# Shaping a minibinder against a thioredoxin-dependent peroxiredoxin

The starting design is a helical minibinder of 92 residues that lays its first helix across a thioredoxin-dependent peroxiredoxin. Nothing here is measured in a lab: the structures and the effect of each substitution are computer predictions.

Target sequence: MSVSVGQPIPDFTSQATSDTVVTPESLKGKQAVIYFYPKDHTPGCTTEGGDFRDHLQAFEATNTIIFGVSRDSLRTHENFREKQGYPFELISDPDEVLCGVFDVIHLKKFMGKESMGVVRSTFLIDADGNLAREWRGVKVKGHVEEVLEAARELNSAA

Starting binder: GPEKEEEKQEELFENFQYTFEDLAEMFVDDELEKARKEGRSFEEVKDEVFERFKKKFPKMFEFALENGFMKPEDRDKQALEIFEEFFKLFSQ

Folding the sequences together gives this model.
């Protein structure tokens, strides 16, 4: 069963940068933003991560922690995180397990070729571990500000 | 070996694909905003927007040609089709 707004997020165990292990239990007590992006070191993913980085203090003011997710290796994530100066951790999902939980892998067509790929998506999880909001097929421009406003609204209602 | 070379080419194509998609999305979004302010539709501006995109990111197109991801005779057709798909998404 994939995620559904208003329901507990399904179980998973994921590895992230800085020797961090992420589970639904480890997220409880804080709101969490989990954003899925196609690939490290690409322009959109760099801009999106940079926008989250630049708003980190505002997210922290809403009791919110941020994780980025892609199918890149931990080694690639550590290099990307260091190069961009991200103050949050990146989850490595090369086997697409976490992507499957959130149902973000879909058919993409590009220049006459078809492949399964990550559709840029973001999920806001409340402090009790329930999915509060989802964005699928995300356009990077303006997105982080929209997520931040949702995190503020969620925090105010708590 | 040939399997390792094929995997390397698949990775290069994947990097090209996501780079193209990201840059095209961001570029088209900005150009559509300008066109709307001028009272012009995407259909009126798409060819000139595409020409500006090619001029702004020439190394990306050159990389694609060098690696066989695009053929010189098909480059503009293939890339413009991708732009038109993004236009459909942005018009919703």
């Amino acid at each position: 069963m994939s995620v559904s707004v208003g329901q507990p997020i399904p179980d998973f165990t994921s590895q992230a940068t800085s020797d961090t292990v992420v589970t639904p239990e480890s997220l409880k007590g804080k709101q969490a933003v989990i954003y899925f992006y196609p690939k490290d070191h690409t322009p959109g993913c760099t801009t999106e991560g940079g926008d989250f980085r630049d708003h980190l203090q505002a997210f922290e003011a809403t009791n919110t922690i941020i994780f980025g997710v892609s199918r890149d290796s931990l080694r690639t994530h550590e290099n990307f995180r260091e190069k961009q100066g991200y103050p949050f951790e990146l989850i490595s999902d090369p086997d697409e397990v976490l992507c499957g939980v959130f149902d973000v892998i879909h058919l993409k067509k590009f220049m006459g070729k078809e492949s399964m790929g990550v559709v840029r998506s973001t999920f806001l999880i409340d402090a009790d571990g329930n999915l509060a909001r989802e964005w699928r097929g995300v356009k990077v421009k303006g997105h982080v500000e929209e997520v931040l406003e949702a995190a503020r609204e969620l925090n105010s209602a708590a | 070996g040939p399997e390792k070379e094929e995997e390397k080419q698949e990775e290069l194509f994947e990097n090209f694909q996501y780079t193209f998609e990201d840059l095209a999305e961001m570029f088209v979004d900005d150009e559509l905003e300008k066109a709307r302010k001028e009272g012009r539709s995407f259909e009126e501006v798409k060819d000139e927007v595409f020409e500006r995109f090619k001029k702004k990111f020439p190394k990306m197109f050159e990389f694609a040609l060098e690696n066989g991801f695009m053929k010189p005779e098909d480059r503009d057709k293939q890339a413009l089709e991708i732009f038109e798909e993004f236009f459909k998404l942005f018009s919703q």

Binder residues F13, F16, Q17 and F20 gather around the target's F110, while M70, Q78 and I82 meet the neighboring target residue M111. The middle of helix 1 covers the target's P43. Acidic side chains along this helix form salt bridges with the target's K39, R71, K108, R120, K139 and K141.

Each step alters the current lead, the best design so far, and is compared with it. All substitutions are in the binder.

## 1. What does N15→F + D22→G do?

N15 rests against the target's K39. D22 hydrogen-bonds to the target's T42 and G44 backbone, touches P43 and forms a salt bridge with R120. The pair is predicted to bind better and becomes the current lead.

F15 lies against the target's H41 and T42, binder Y18 also reaches T42, and G22 only grazes the surface. Added aromatic contact may outweigh the lost polar bonds, or removing a partly buried charge may help. Neither substitution can be credited alone.

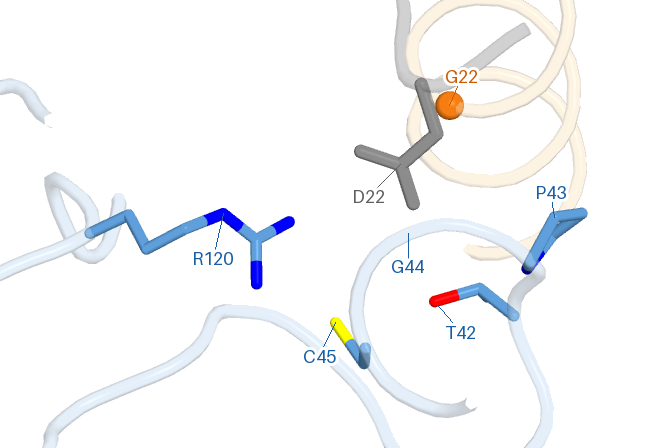
D22→G beside target T42, P43, G44 and R120, with the old side chain gray, the new one orange and target residues blue. The close-ups each come from a single predicted structure, whose polar contacts are dashed; the description keeps to bonds found in a majority of the models.

## 2. How does the complex take E14→W + Q17→W?

E14 forms salt bridges with the target's K39 and R71, and Q17 leans on its F110. Predicted binding is sharply reduced, so the lead stays.

W14 lies along the target's K108, F110 and K113 to S115, while W17 still touches F110. Binder E21 loses contact with that ring. Broad aromatic contact may be a poor trade for the salt bridges, or the tryptophans may crowd the site.

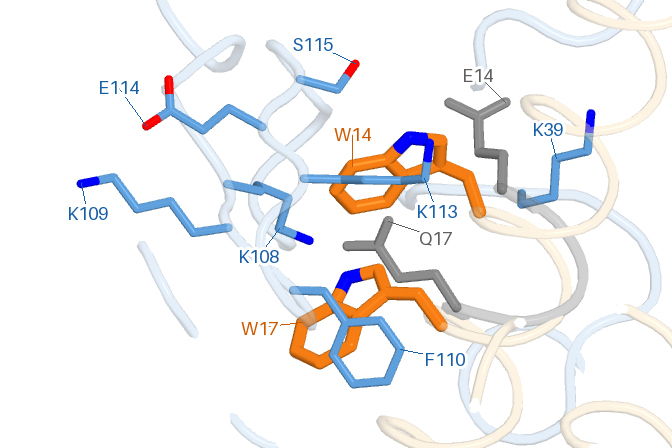
E14→W + Q17→W with target K39, K108, F110 and K113 to S115.

## 3. What follows from F90→N?

F90, in helix 4, lies against the target's K139. Predicted binding is essentially unchanged, and the substitution is not kept. The smaller, polar N90 hardly reaches the lysine, suggesting that the ring contributes little here.

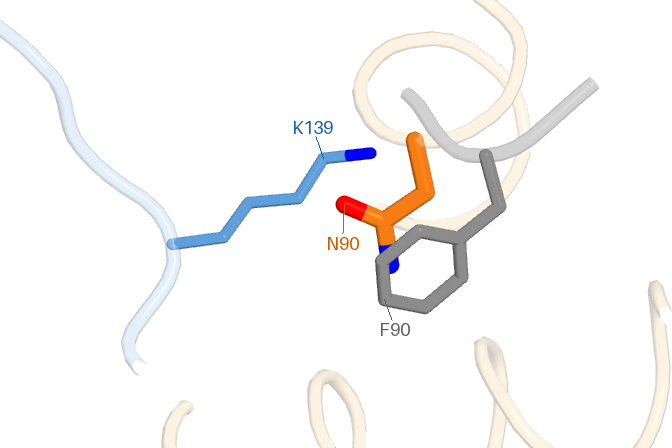
F90→N near target K139.

## 4. What is the effect of E25→Q + D29→L?

E25 touches the target's K139 and hydrogen-bonds to its V140 backbone, while D29 pairs with its K141. The change is expected to reduce affinity and is dropped.

Q25 loses the hydrogen bond, and L29 touches K141 without a salt bridge. Removing negative charge beside these lysines is a plausible cause, though the share of each substitution is unknown.

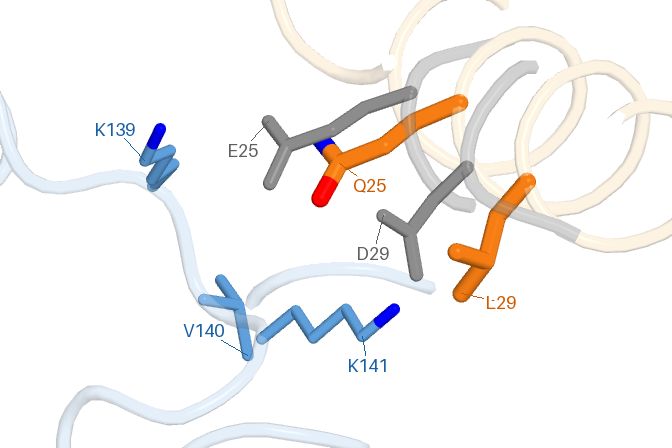
E25→Q + D29→L facing target K139, V140 and K141.

## 5. Does Q17→M + E33→V make a difference?

Q17 contacts the target's F110, and E33 has a salt bridge to its K141. The pair is predicted to bind about as well as the lead, which stays in place.

M17 touches the target's K108 as well as F110, while V33 only brushes K141. The lost bridge may be dispensable, unless the two effects cancel.

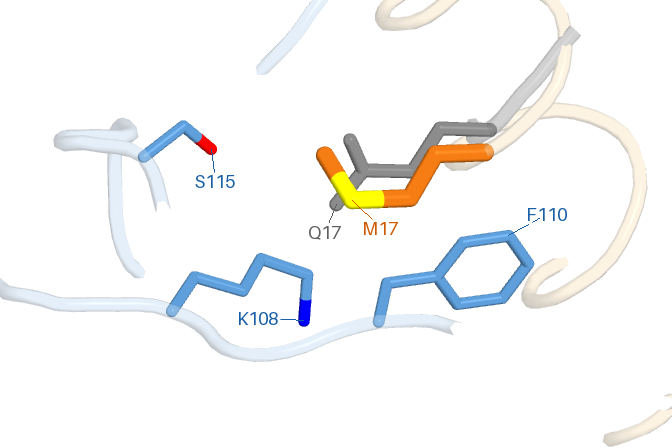
Q17→M with target K108, F110 and S115.

## 6. What happens with L23→M + Q78→Y?

L23 sits against the target's P43, and Q78, in helix 4, against its M111. Together the substitutions are predicted to stabilize the complex, and both are carried forward.

M23 keeps the proline contact, and Y78 spans the target's M111 and G112. Binder F61 and A64, in helix 3, now meet M111 too. A fuller nonpolar enclosure of this methionine could explain the gain, which comes despite losing the salt bridge of binder D29. The tyrosine is not tested alone.

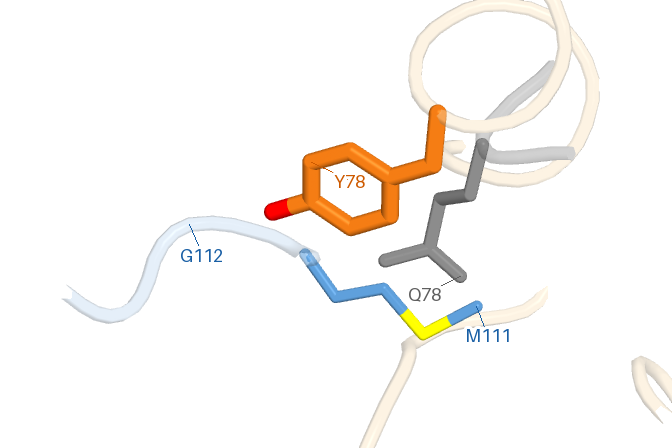
Q78→Y beside target M111 and G112.

## 7. How does E33→D + A64→V fare?

E33 now only skims the target's K141, while A64 touches its M111. This design is predicted to bind much worse and is set aside.

D33 gains a salt bridge to K141 and V64 still touches M111, but binder M70 loses that methionine as I82 gains it. The branched valine may disturb a snug pocket, although the pairing leaves the cause open.

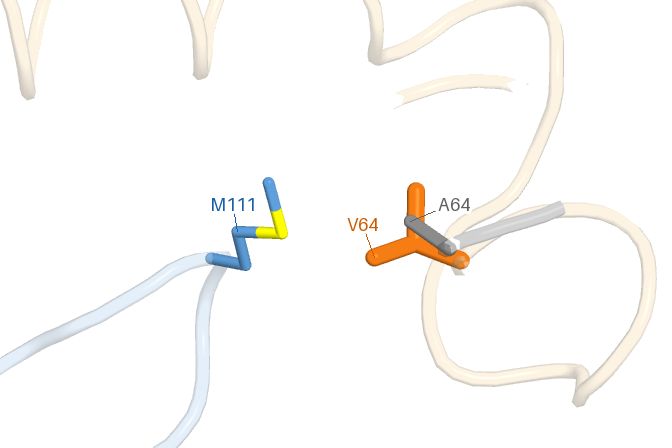
A64→V next to target M111.

## 8. What does F13→Y + E25→K change?

F13 lies against the target's F110 and K113, and E25 hydrogen-bonds to its V140 backbone. Predicted binding is reduced, and the current lead stands.

Y13 hydrogen-bonds to the target's F110 backbone, but K25 finds no lasting partner, and binder F20 and F61 lose the target's M111. Repulsion between K25 and the target's K139 and K141 could contribute, as could the loosened enclosure.

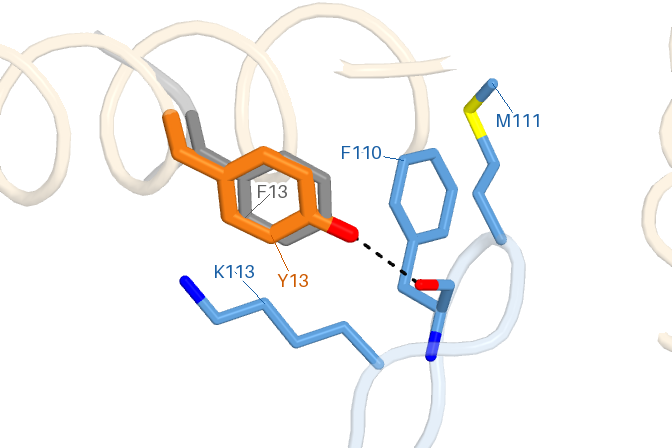
F13→Y with target F110, M111 and K113.

## 9. What does Q17→M do on its own?

Q17 still rests on the target's F110. The substitution leaves predicted affinity about where it is and is not adopted. As in step 5, methionine also reaches the target's K108, so an added contact need not bring a benefit.

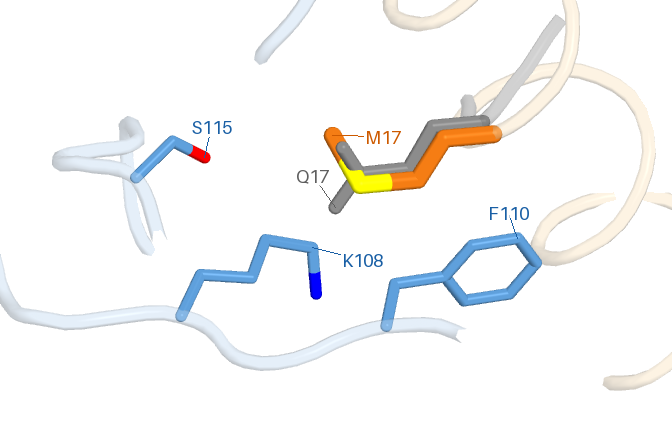
Q17→M alone, among target K108, F110 and S115.

## 10. How does F90→N behave in the current lead?

F90 still contacts the target's K139, but the binder now carries M23 and Y78. This time the substitution is expected to enhance affinity, and it joins the lead.

N90 makes only marginal contact with K139, just as in step 3, so the contacts do not explain the difference. A substitution's predicted value can depend on the surrounding sequence.

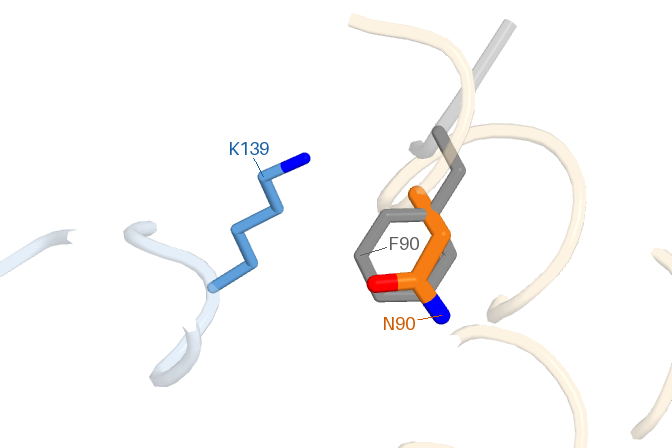
F90→N in the step 6 design, near target K139.

## 11. What comes of E25→D?

E25 hydrogen-bonds to the target's V140 backbone. With the shorter acid, predicted binding is essentially unchanged, and the lead keeps glutamate.

D25 preserves the bond and touches the target's K139, while binder M26 gains contact with the target's P43, T47 and V140. Retaining both charge and hydrogen bond probably makes the exchange tolerable.

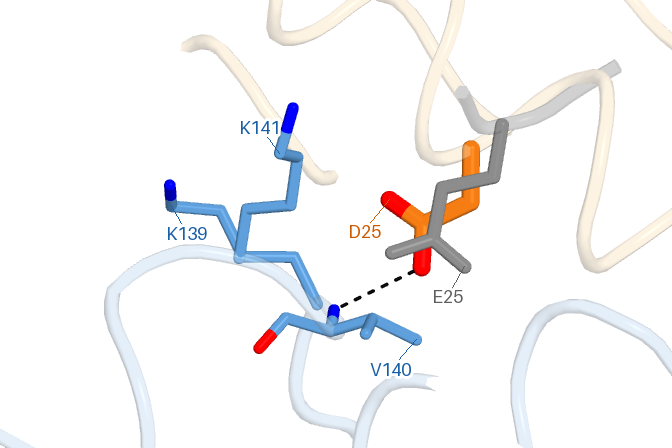
E25→D beside target K139, V140 and K141.

## 12. What is the result of F13→M + T19→R?

F13 meets the target's F110 and K113, and T19 sits against its P43. The pair is predicted to destabilize the complex and is discarded.

Both new side chains keep the same partners, so the contacts offer no clear explanation. Methionine may fit less well than a flat ring, or arginine may be too large and charged for the proline surface.

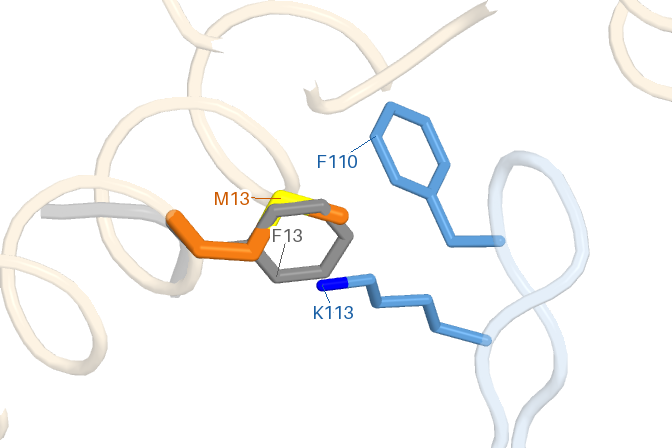
F13→M with target F110 and K113.

## 13. How does the interface respond to Q17→V?

Q17 lies on the target's F110, one helical turn from binder F13. Predicted affinity falls steeply, and glutamine stays.

V17 touches the target's K108 and F110, but F13 loses F110. Since methionine is tolerated here, nonpolar character is an unlikely cause. Valine branches close to the backbone and suits helices less well, which may upset the arrangement around the ring.

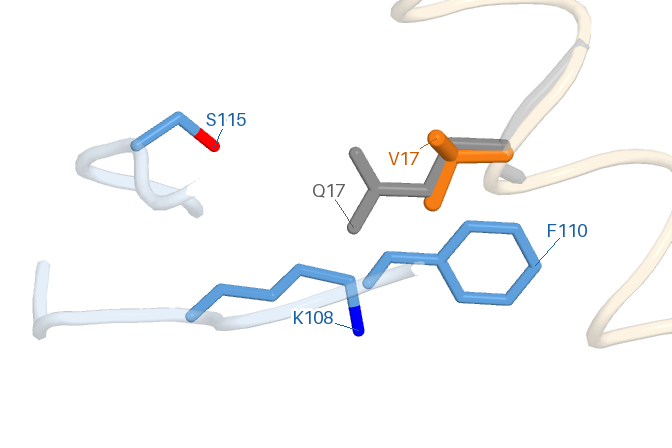
Q17→V with target K108, F110 and S115.

## 14. What happens under E25→Y + M70→R?

E25 bonds to the target's V140 backbone, and M70, in a binder loop, contacts the target's M111. The variant is predicted to bind far worse and is not kept.

The modelled placement is too uncertain for new contacts to be read. Losing an acid near the target's lysines and putting a charge beside its M111 are both plausible costs.

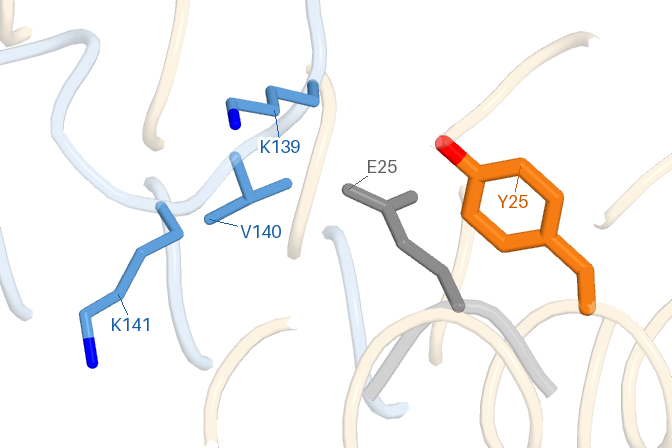
E25→Y near target K139, V140 and K141, with the variant overlaid on the earlier design's pose.

## 15. What does L89→V do?

L89, in helix 4, lies against the target's V138 and K139. Valine is expected to reduce affinity, so leucine remains. V89 loses V138 and scarcely meets K139, suggesting that this position needs leucine's reach.

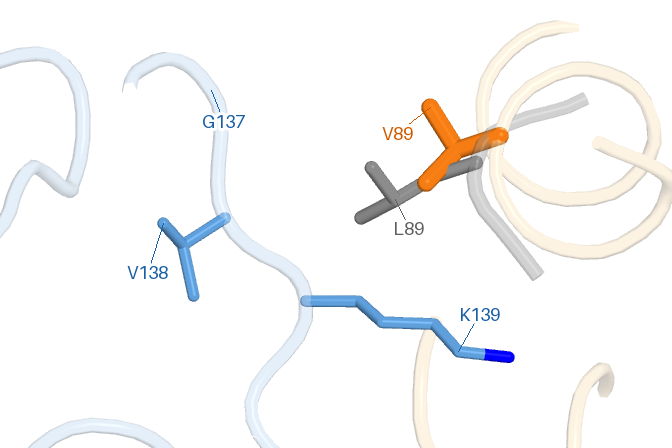
L89→V facing target G137, V138 and K139.

## 16. What is the effect of A64→L?

A64 is part of the binder's enclosure of the target's M111. Leucine is predicted to destabilize the complex severely and is rejected.

L64 touches M111, and binder I82 gains contact with it, but binder F16 and F61 lose theirs. The larger side chain probably pushes the methionine out of place. Crowding would also fit the result with valine in step 7.

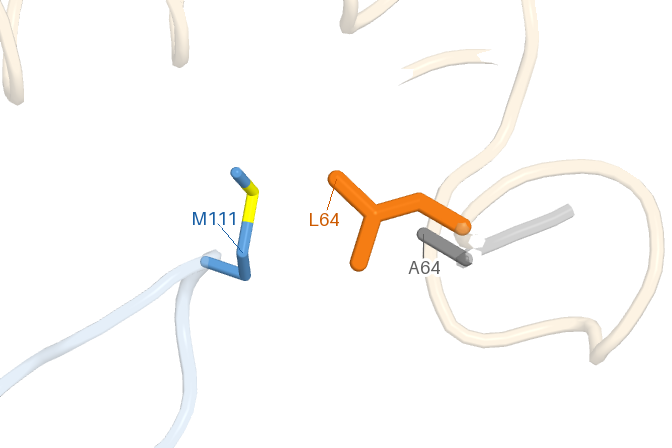
A64→L next to target M111.

## 17. Does M23→I matter?

M23 covers the target's P43. Predicted binding stays about the same, and the lead retains methionine.

I23 keeps the proline contact, and binder D29 gains a salt bridge to the target's K139 without evident benefit. Leucine, methionine and isoleucine all reach P43, so the exact shape here appears flexible.

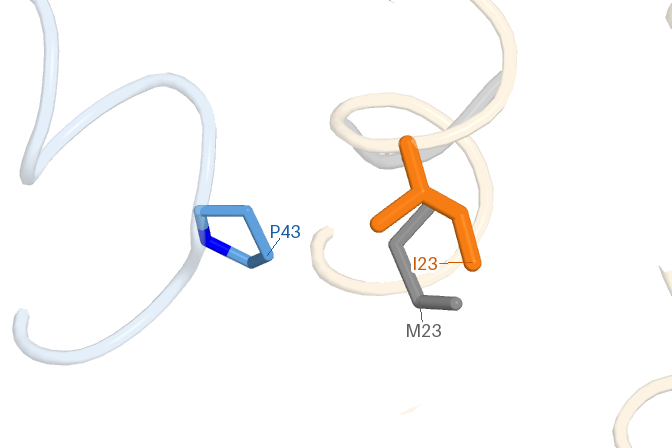
M23→I against target P43.

## 18. How does F15→N + E25→Y fare?

F15 lies across the target's K39, H41 and T42, and E25 bonds to its V140 backbone. The pair is expected to reduce affinity greatly, leaving the lead as it is.

N15, the starting residue, only brushes K39. Y25 hydrogen-bonds to the target's V140 and K141 backbone, so such bonds alone are not enough. Losing the ring at 15, the charge at 25, or both could account for the drop.

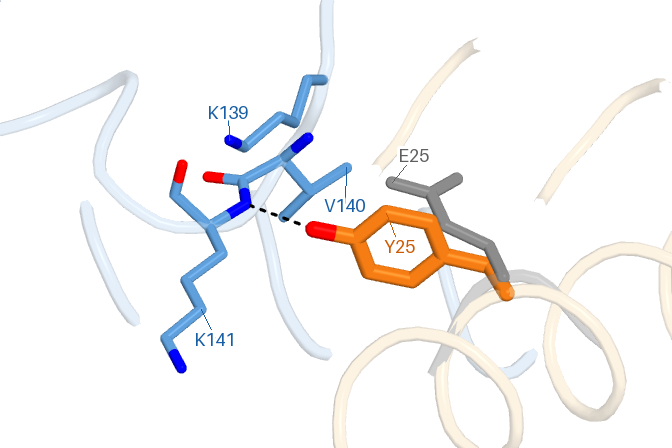
E25→Y with target K139, V140 and K141.

## The resulting design

The best design overall comes from step 10 and carries N15→F + D22→G + L23→M + Q78→Y + F90→N. It is predicted to bind far better than the start, with a confidently modelled interface.

Final binder: GPEKEEEKQEELFEFFQYTFEGMAEMFVDDELEKARKEGRSFEEVKDEVFERFKKKFPKMFEFALENGFMKPEDRDKYALEIFEEFFKLNSQ

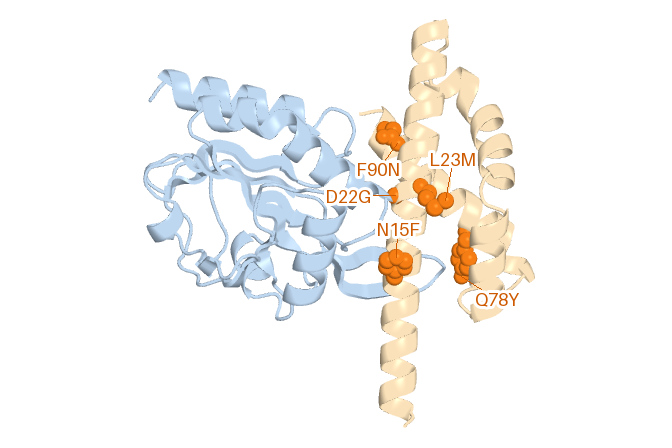
The whole final complex, with the target pale blue, the binder pale orange and side chains that differ from the start as orange spheres.

## What this target wants from a binder

The predictions favor a close, largely nonpolar fit around the target's F110 and M111. Binder F13, F16, F20 and I82 meet F110, alongside an unbranched glutamine or methionine at 17. Binder F16, F20, F61, M70 and Y78 surround M111, with a small alanine at 64.

Along the target's K39 to P43, the favored binder has aromatic rings at 15 and 18, threonine at 19, glycine at 22 and a medium-sized nonpolar residue at 23. Support for F15, G22 and Y78 comes only from paired substitutions.

The target's basic residues appear to suit acidic partners: binder E14 for K39 and R71, E21 for K108, and D29 for K141. Glutamate or aspartate at binder position 25 bonds to the target's V140 backbone. Nearby, the predictions favor binder L89 against the target's V138 and, depending on the surrounding sequence, asparagine at 90.

The clearest things to avoid in the binder are valine at 17 or 89 and extra bulk at 64. Tryptophans at 14 and 17 together are also disfavored, as is every tested pair that removes the acid at 25. Added contacts alone are a poor guide, since several variants that gain them while displacing existing ones are predicted to bind worse.